The starting design is a nanobody modelled against a phosphopantetheine-binding protein from a Caulobacter species.

Target sequence: MSAQAMVKQDGGQDSVRRVLALVDAMLARKQRPAAAPDGDLREAGLSSLDTVNLMLAVEGEFDLFLPQDEMTPENFRSAEAIARLVERVA

Starting nanobody: QVQLQESGGGLVQAGGSLRLSCAASGRTSSILAMGWFRQAPGKEREFVAAIDLDNGVTYDADSVKGRFAISRDNAKNTVYLQMNSLKPEDTAVYYCAARVLVEDDGEYSLKDYWGQGTQVTVSS

Predicted complex (target, then binder):
């Protein structure tokens, strides 16, 4: 069996899963349902302060320091948007 | 609202060491993190190191891992960058930055403040 038979895991899907874990932990503490990967996080119930805390949690999870100009409402609108940001910055 | 003053830059031979300092003043209680960026001539500004001022967790760029170390004083208003095993490619203007929690009409966000920079020159 050759090495080419191994299926490489998509890093983008791993990033989405890890971001969803952070988001859903925060939503669970607020007694709210888990978020869809593309779901708007403010509509899901995260406040602006929750979003700041999420930004910090993402930095810790992925061992990175996000540039200020990337910390935008658009980049933090959903778990998928955050994952795209992480993949772009890392 | 936050002012940053860098010091400790200068000329050093390759293999040498320098220690940069950055003192924060103003509304320092809202600073969540402080760090260092650098910009060489003709290049974009790049991240070097940062420290979370609440829990002390540090972040380092791969290019400086094992050679540079960020730390803070007990008052959490001054950070240091210890720079060891310096190379000519470390030559740059080094900028201190502070990441501040800001609130406007009930909405929280993050804002970065920057120092004026200090020159580090590493000669071969």
């Amino acid at each position: 069996m050759s090495a080419q038979a191994m299926v490489k895991q998509d890093g983008g899907q791993d990033s989405v899963r890890r971001v969803l874990a952070l988001v859903d932990a925060m939503l669970a503490r607020k007694q709210r349902p888990a978020a869809a990967p593309d779901g708007d996080l403010r509509e899901a119930g995260l406040s602006s302060l929750d979003t700041v805390n999420l930004m910090l949690a993402v930095e810790g999870e992925f061992d990175l320091f996000l540039p200020q100009d990337e910390m935008t409402p658009e980049n933090f609108r959903s778990a998928e948007a955050i994952a795209r940001l992480v993949e772009r910055v890392a | 609202q936050v002012q940053l003053q860098e010091s400790g830059g200068g000329l050093v031979q390759a293999g040498g060491s320098l220690r940069l300092s950055c003192a924060a003043s103003g509304r320092t209680s809202s600073i969540l993190a402080m760090g260092w960026f650098r910009q060489a001539p003709g290049k974009e500004r790049e991240f070097v190191a940062a420290i979370d001022l609440d829990n002390g967790v540090t972040y380092d760029a791969d290019s400086v891992k094992g050679r540079f170390a960020i730390s803070r004083d007990n008052a959490k208003n001054t950070v240091y960058l210890q720079m060891n095993s310096l190379k000519p490619e470390d030559t740059a203007v080094y900028y201190c930055a502070a990441r501040v929690l800001v609130e406007d009409d009930g909405e929280y966000s993050l804002k970065d403040y920057w120092g004026q920079g200090t020159q580090v020159t590493v000669s071969s």

Residues are numbered sequentially along each chain, without an antibody scheme. Every structure and outcome described here is a computational prediction, not a measurement.

The binder's CDR3 lies across target helices and an adjoining loop, with Arg99 and Glu107 forming salt bridges to target Glu59 and Arg42. Binder Phe37, Phe47 and Ala50 gather around the loop's Phe65.

## L101V

Binder Leu101, in CDR3, rests against target Val52. Shortened to valine, it gives a variant that ranks lower than the start. Val101 holds no steady contact, probably because it cannot reach the helix.

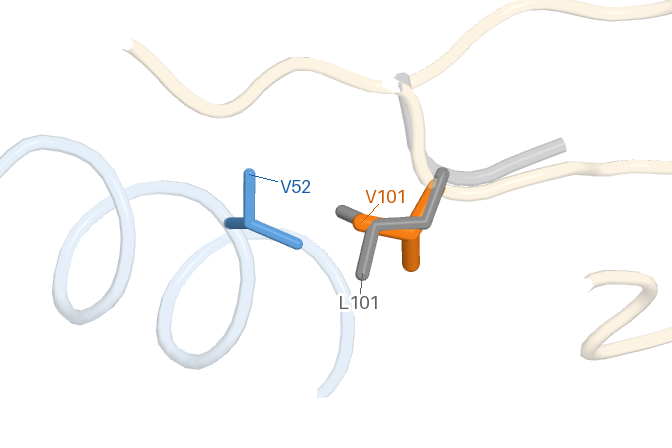
L101V beside target Val52, with the old side chain gray, the new one orange and target residues blue. Here and below, any dashes link polar atoms that lie close in one sampled model; a bond that most other predictions lack is treated as absent in the text.

## D112G

In CDR3, Asp112 lies against target Gln68 and hydrogen-bonds to it through the backbone. The glycine variant underperforms the start in silico. Gly112 only grazes Gln68, perhaps because losing the side chain also loosens the backbone.

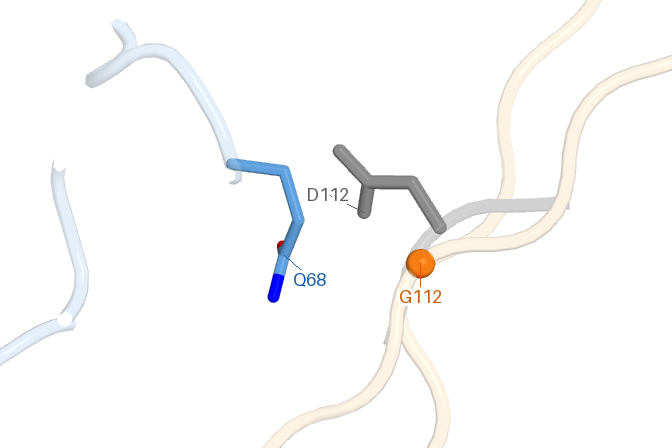
D112G beside target Gln68.

## R99K and G106R

Both edits fall in CDR3. Arg99 pairs with target Glu59, leans on Phe65 and Met71, and hydrogen-bonds to the Leu66 backbone; binder Gly106 just brushes target Ser48. Together the edits rank lower than the start. Lys99 keeps the arginine's interactions and Arg106 stays peripheral, so the contacts neither explain the drop nor assign it to either edit.

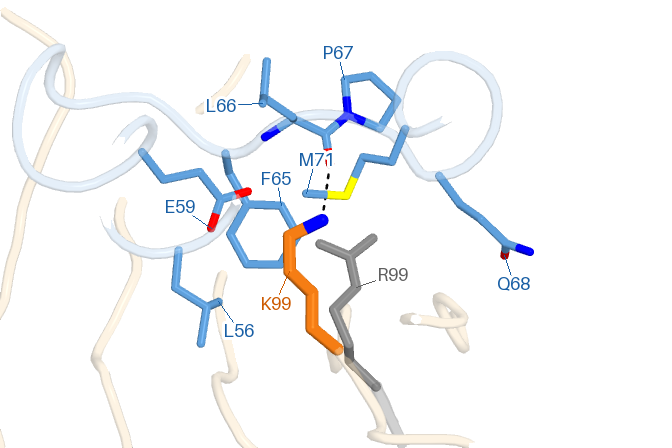
R99K among target Glu59, Phe65, Leu66 and Met71.

## Y59W

Binder Tyr59, in CDR2, skims target Glu59, Gly60 and Asp63. With tryptophan here, the variant ranks higher and becomes the best design so far. Trp59 settles against those residues and Leu64, hydrogen-bonding to the Leu64 backbone, while binder Leu32 gains contact with target Leu56. Closer seating at the helix end plausibly helps in this background.

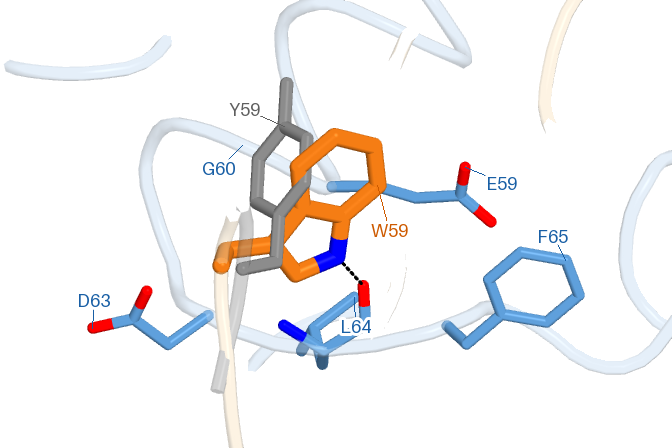
Y59W near target Glu59, Gly60, Asp63 and Leu64, with the old binder laid onto the new pose.

## R99A

Alanine replaces the CDR3 arginine that links target Glu59, Phe65, Leu66 and Met71. The variant falls far lower in rank than the best design so far, and cannot be placed reliably. A methyl group supplies neither charge nor reach, and either loss could matter.

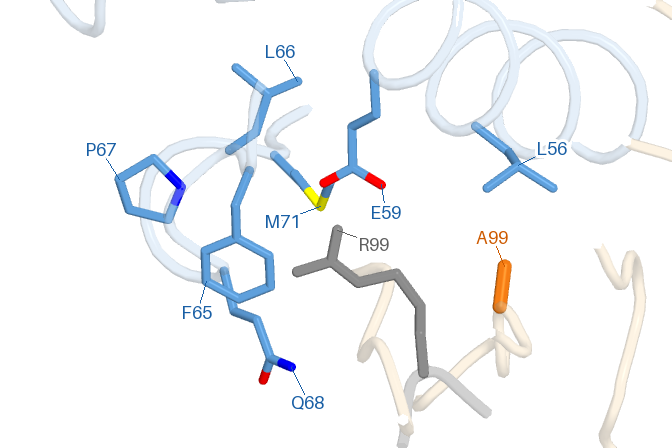
R99A with target Glu59, Phe65, Leu66 and Met71.

## L110E

Leu110 of CDR3 sits among target Val52, Met55 and Met71. Glutamate here underperforms by a wide margin in silico. No trustworthy pose emerges, likely because burying a carboxylate among nonpolar side chains is costly.

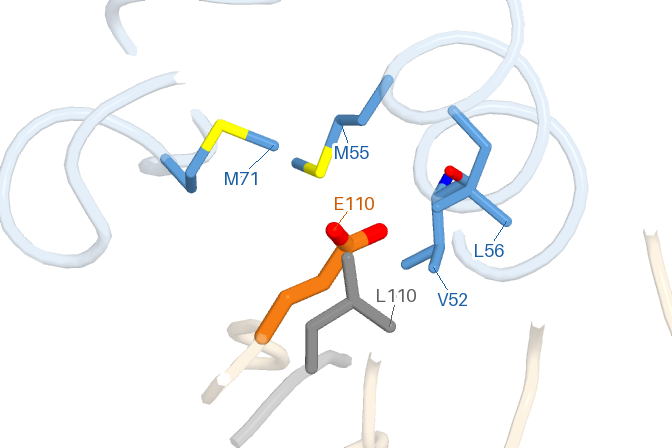
L110E with target Val52, Met55 and Met71.

## D52N and D112I

Binder Asp52, in CDR2, scarcely meets target Leu56, while CDR3's Asp112 holds target Gln68. This pair of edits outperforms the best design so far in silico, and both carry forward. Asn52 remains marginal; Ile112 keeps the backbone bond to Gln68 and adds contact with target Phe65. Binder Arg99 gains a hydrogen bond to Gln68, though binder Ala50 and Leu110 lose target Phe65 and Met71, respectively. Added nonpolar contact or reduced negative charge near an acidic surface could help, but neither edit is tested alone.

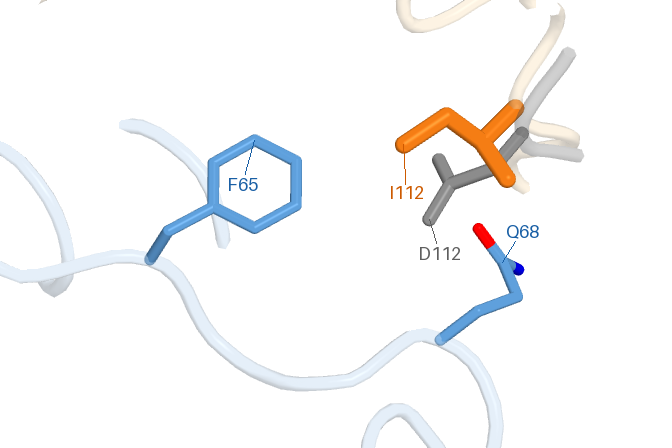
D112I beside target Phe65 and Gln68.

## Y108W

Tyr108 in CDR3 covers target Ser48 and Leu49, with a backbone hydrogen bond to Ser48. Enlarging it to tryptophan gives a variant that ranks lower than the best design so far. Trp108 makes the same contacts, so they leave the decline unexplained.

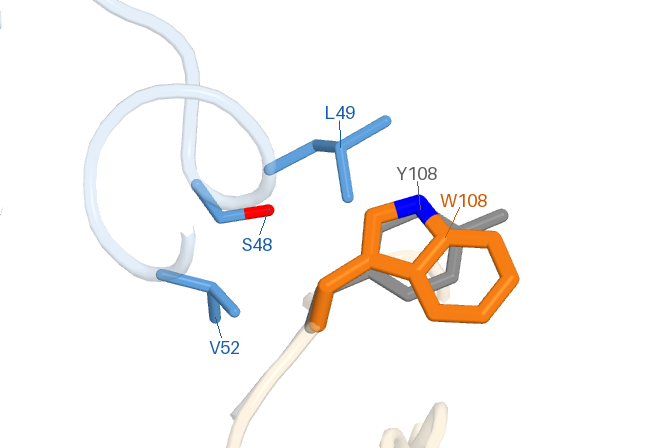
Y108W with target Ser48, Leu49 and Val52.

## Y108I and K111R

Isoleucine replaces that same tyrosine over target Ser48 and Leu49, and arginine replaces CDR3's Lys111, which hardly reaches target Gln68. The combination ranks far lower. Ile108 touches only Ser48, without the hydrogen bond, and binder Glu107 loses its salt bridge to target Arg42; Arg111 stays marginal. This stretch of CDR3 may have loosened, though the edits' effects cannot be separated.

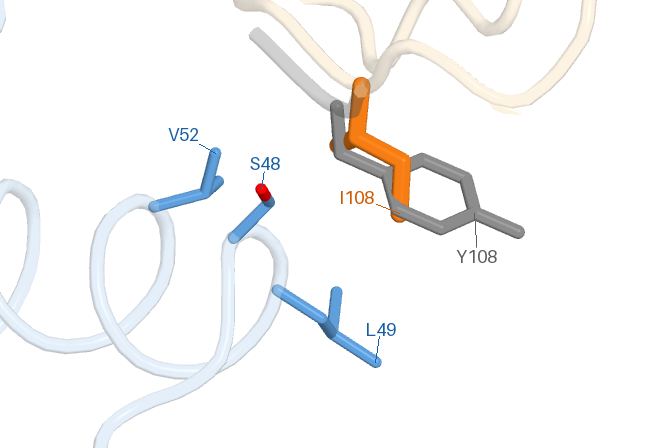
Y108I with target Ser48, Leu49 and Val52.

## R99F

Phenylalanine takes the place of binder Arg99, which now engages target Gln68 as well as Glu59, Phe65, Leu66 and Met71. In silico, the variant underperforms severely. Its placement is uncertain. As with alanine, the salt bridge and side-chain hydrogen bonds are impossible, and nonpolar bulk seems no substitute.

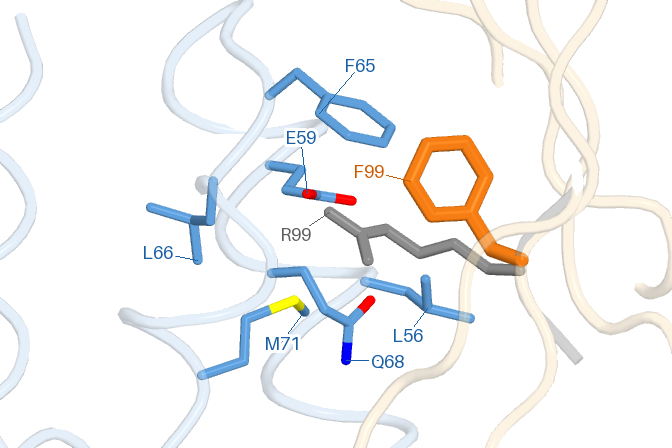
R99F near target Glu59, Phe65 and Met71, with the variant laid onto the earlier design's pose.

## R99K

The same arginine, paired with target Glu59 and bonded to Leu66 and Gln68, becomes lysine, this time as a lone edit. The variant ranks higher, making it the best design so far. Lys99 gives up Gln68 but keeps the salt bridge, the Leu66 bond and contact with target Phe65 and Met71. Binder Ala50 and Ala97 move against Phe65 as binder Ile112 leaves it, so a slimmer cation may let that ring settle better. The earlier decline with lysine could reflect G106R or the different background.

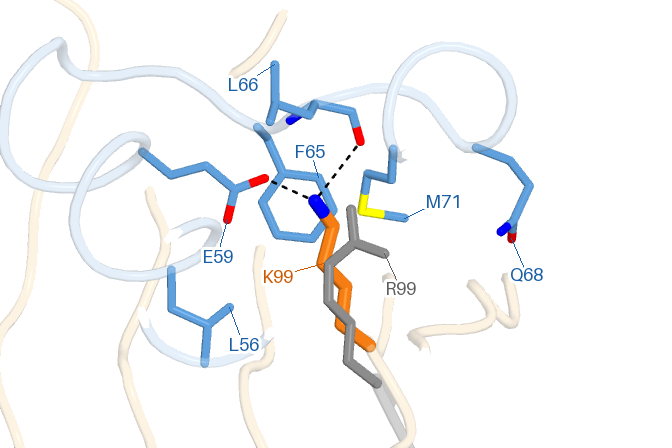
R99K among target Glu59, Phe65, Leu66, Gln68 and Met71.

## E107Q and L110V

Within CDR3, Glu107 pairs with target Arg42, and Leu110 now contacts target Val52 and Met71 and makes a backbone bond to Gln68. The double edit ranks lower than the best design so far. Val110 preserves those contacts, while neutral Gln107 loses the salt bridge and merely grazes target Ser48. The missing charge pair is a plausible cause, but the smaller valine may contribute.

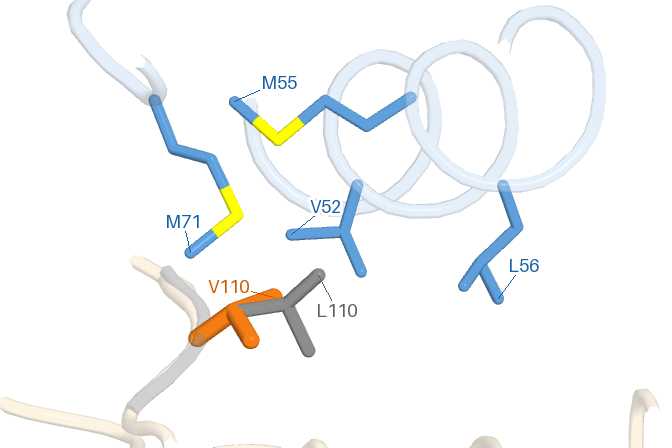
L110V with target Val52, Met55 and Met71.

## W59Y

Binder Trp59 lies over target Glu59, Gly60 and Asp63, hydrogen-bonding to the Glu59 and Leu64 backbones. Restoring tyrosine leaves the rank about level, and tryptophan stays. Tyr59 now covers the same patch and bonds to target Glu59, suggesting that the current interface no longer needs the larger ring.

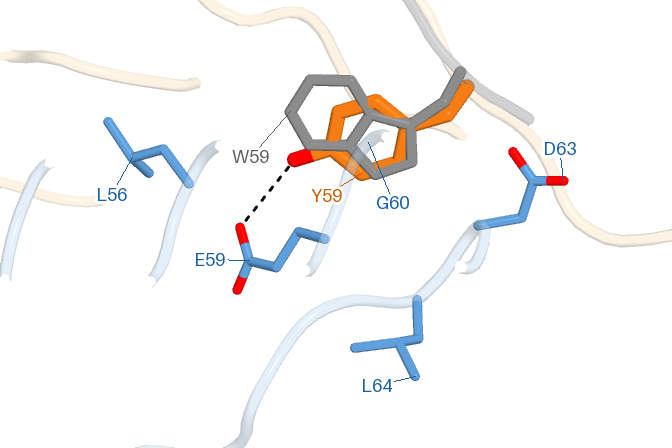
W59Y near target Glu59, Gly60, Asp63 and Leu64.

## K99V

Valine replaces binder Lys99, the partner of target Glu59, Phe65, Leu66 and Met71. This variant ranks far lower. Val99 retains only Phe65, and binder Ile112 slips off target Pro67 and Met71. Like alanine and phenylalanine, it points to a need for a long, positive side chain.

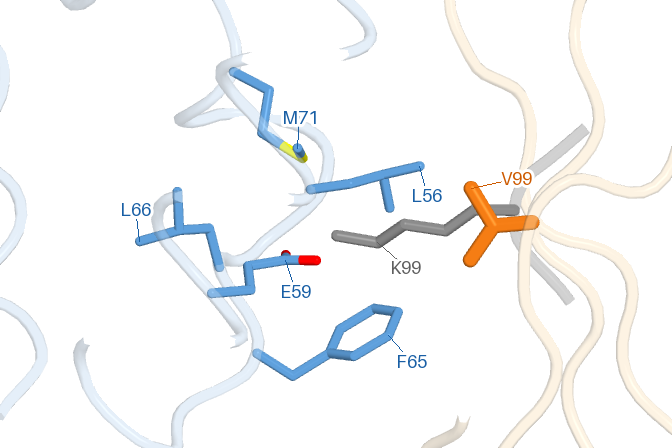
K99V among target Glu59, Phe65, Leu66 and Met71.

## W59N

The CDR2 tryptophan spanning target Glu59 to Leu64 shrinks to asparagine. The variant ranks roughly even with the best design so far, which keeps Trp59. Asn59 touches target Asp63 and preserves the Leu64 backbone bond. Every residue tried here can donate a hydrogen bond, which may now matter more than size.

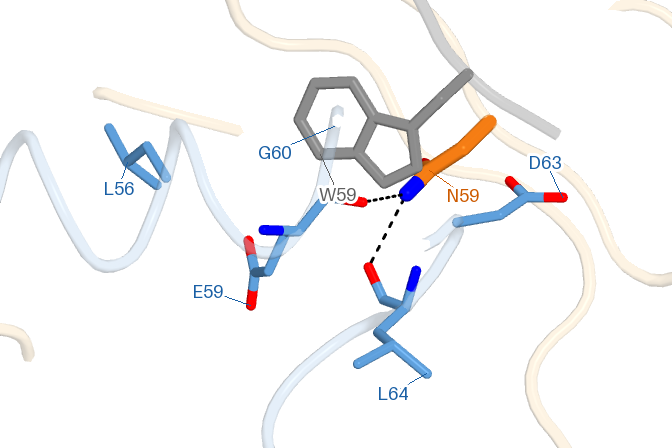
W59N near target Glu59, Asp63 and Leu64.

## L110W

Tryptophan replaces binder Leu110, which sits against target Val52 and Met71 and bonds to Gln68. It underperforms heavily in silico. Trp110 keeps these partners and reaches target Met55, but binder Ala97 loses target Phe65 and binder Ile112 loses Met71. The bulky ring probably displaces its neighbors.

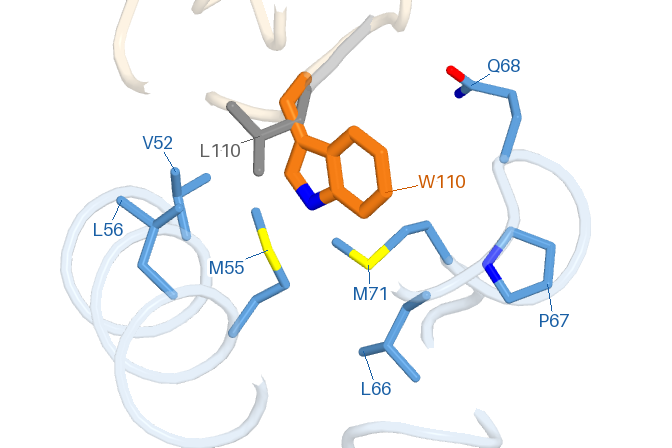
L110W among target Val52, Met55, Gln68 and Met71.

## L110Y

Tyrosine is tried at the same CDR3 leucine, between target Val52 and Met71. The result ranks far lower than the best design so far. Tyr110 leaves Val52 for target Met55 and bonds to the Leu66 and Pro67 backbones, while binder Lys99 and Ile112 both lose Met71. Crowding again seems to outweigh the new contacts.

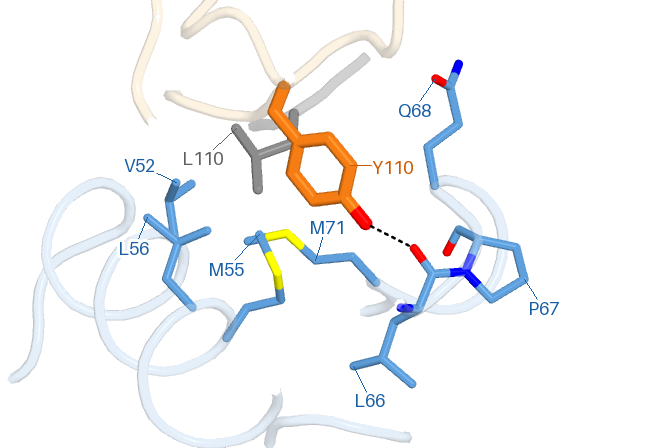
L110Y among target Met55, Leu66, Pro67 and Met71.

## L101F

Binder Leu101, now touching target Leu49 and Val52, becomes phenylalanine. The variant drops far lower in rank. Phe101 meets the same residues, and binder Leu110 gains target Met55 and Leu56, so the contacts offer no clear explanation. A rigid ring may simply fit less well.

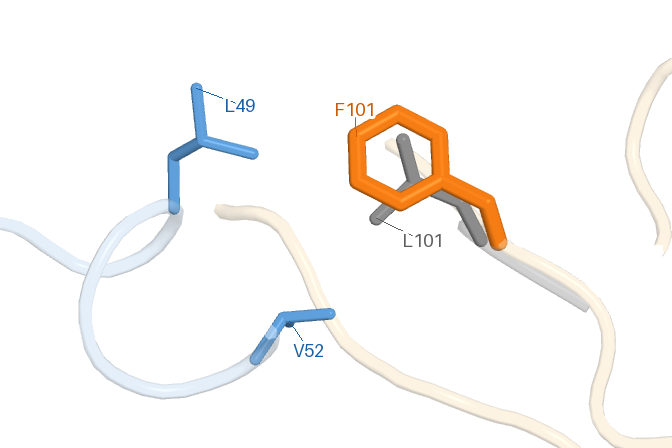
L101F beside target Leu49 and Val52.

## The overall best design

The best design carries D52N, Y59W, R99K and D112I. It ranks far higher than the start, and its predicted interface is confident.

Final nanobody: QVQLQESGGGLVQAGGSLRLSCAASGRTSSILAMGWFRQAPGKEREFVAAINLDNGVTWDADSVKGRFAISRDNAKNTVYLQMNSLKPEDTAVYYCAAKVLVEDDGEYSLKIYWGQGTQVTVSS

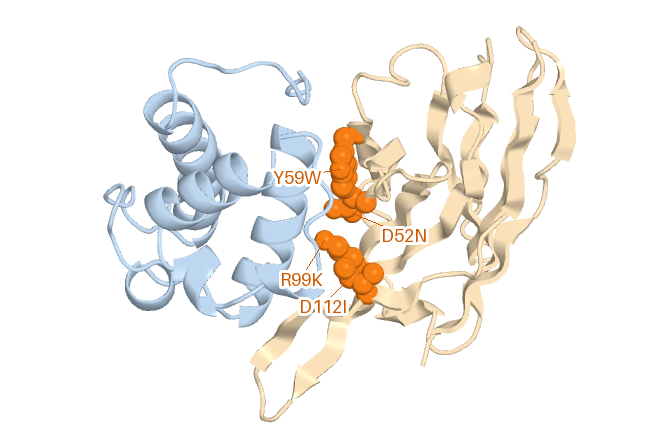
The final complex, with the target pale blue, the binder pale orange and side chains that differ from the start as orange spheres.

The predictions favor a long cation at binder position 99, here preferably lysine, that pairs with target Glu59, bonds to the Leu66 backbone and lies against Phe65 and Met71. Binder Phe37, Phe47, Ala50 and Ala97 complete the nonpolar surround of Phe65. Leucine is favored at binder positions 101 and 110, facing target Leu49, Val52 and Met71.

At the edges, the models favor binder Tyr108 over target Ser48 and Leu49, and binder Ile112 along target Pro67, Gln68 and Met71. Binder Glu107 opposite target Arg42 also looks worth keeping, although the evidence for it and for Ile112 comes from paired edits. Binder position 59 ultimately tolerates tryptophan, tyrosine or asparagine.

The changes to avoid, by these predictions, are nonpolar residues at binder position 99, glutamate or large aromatics at 110, valine or phenylalanine at 101, tryptophan at 108 and glycine at 112.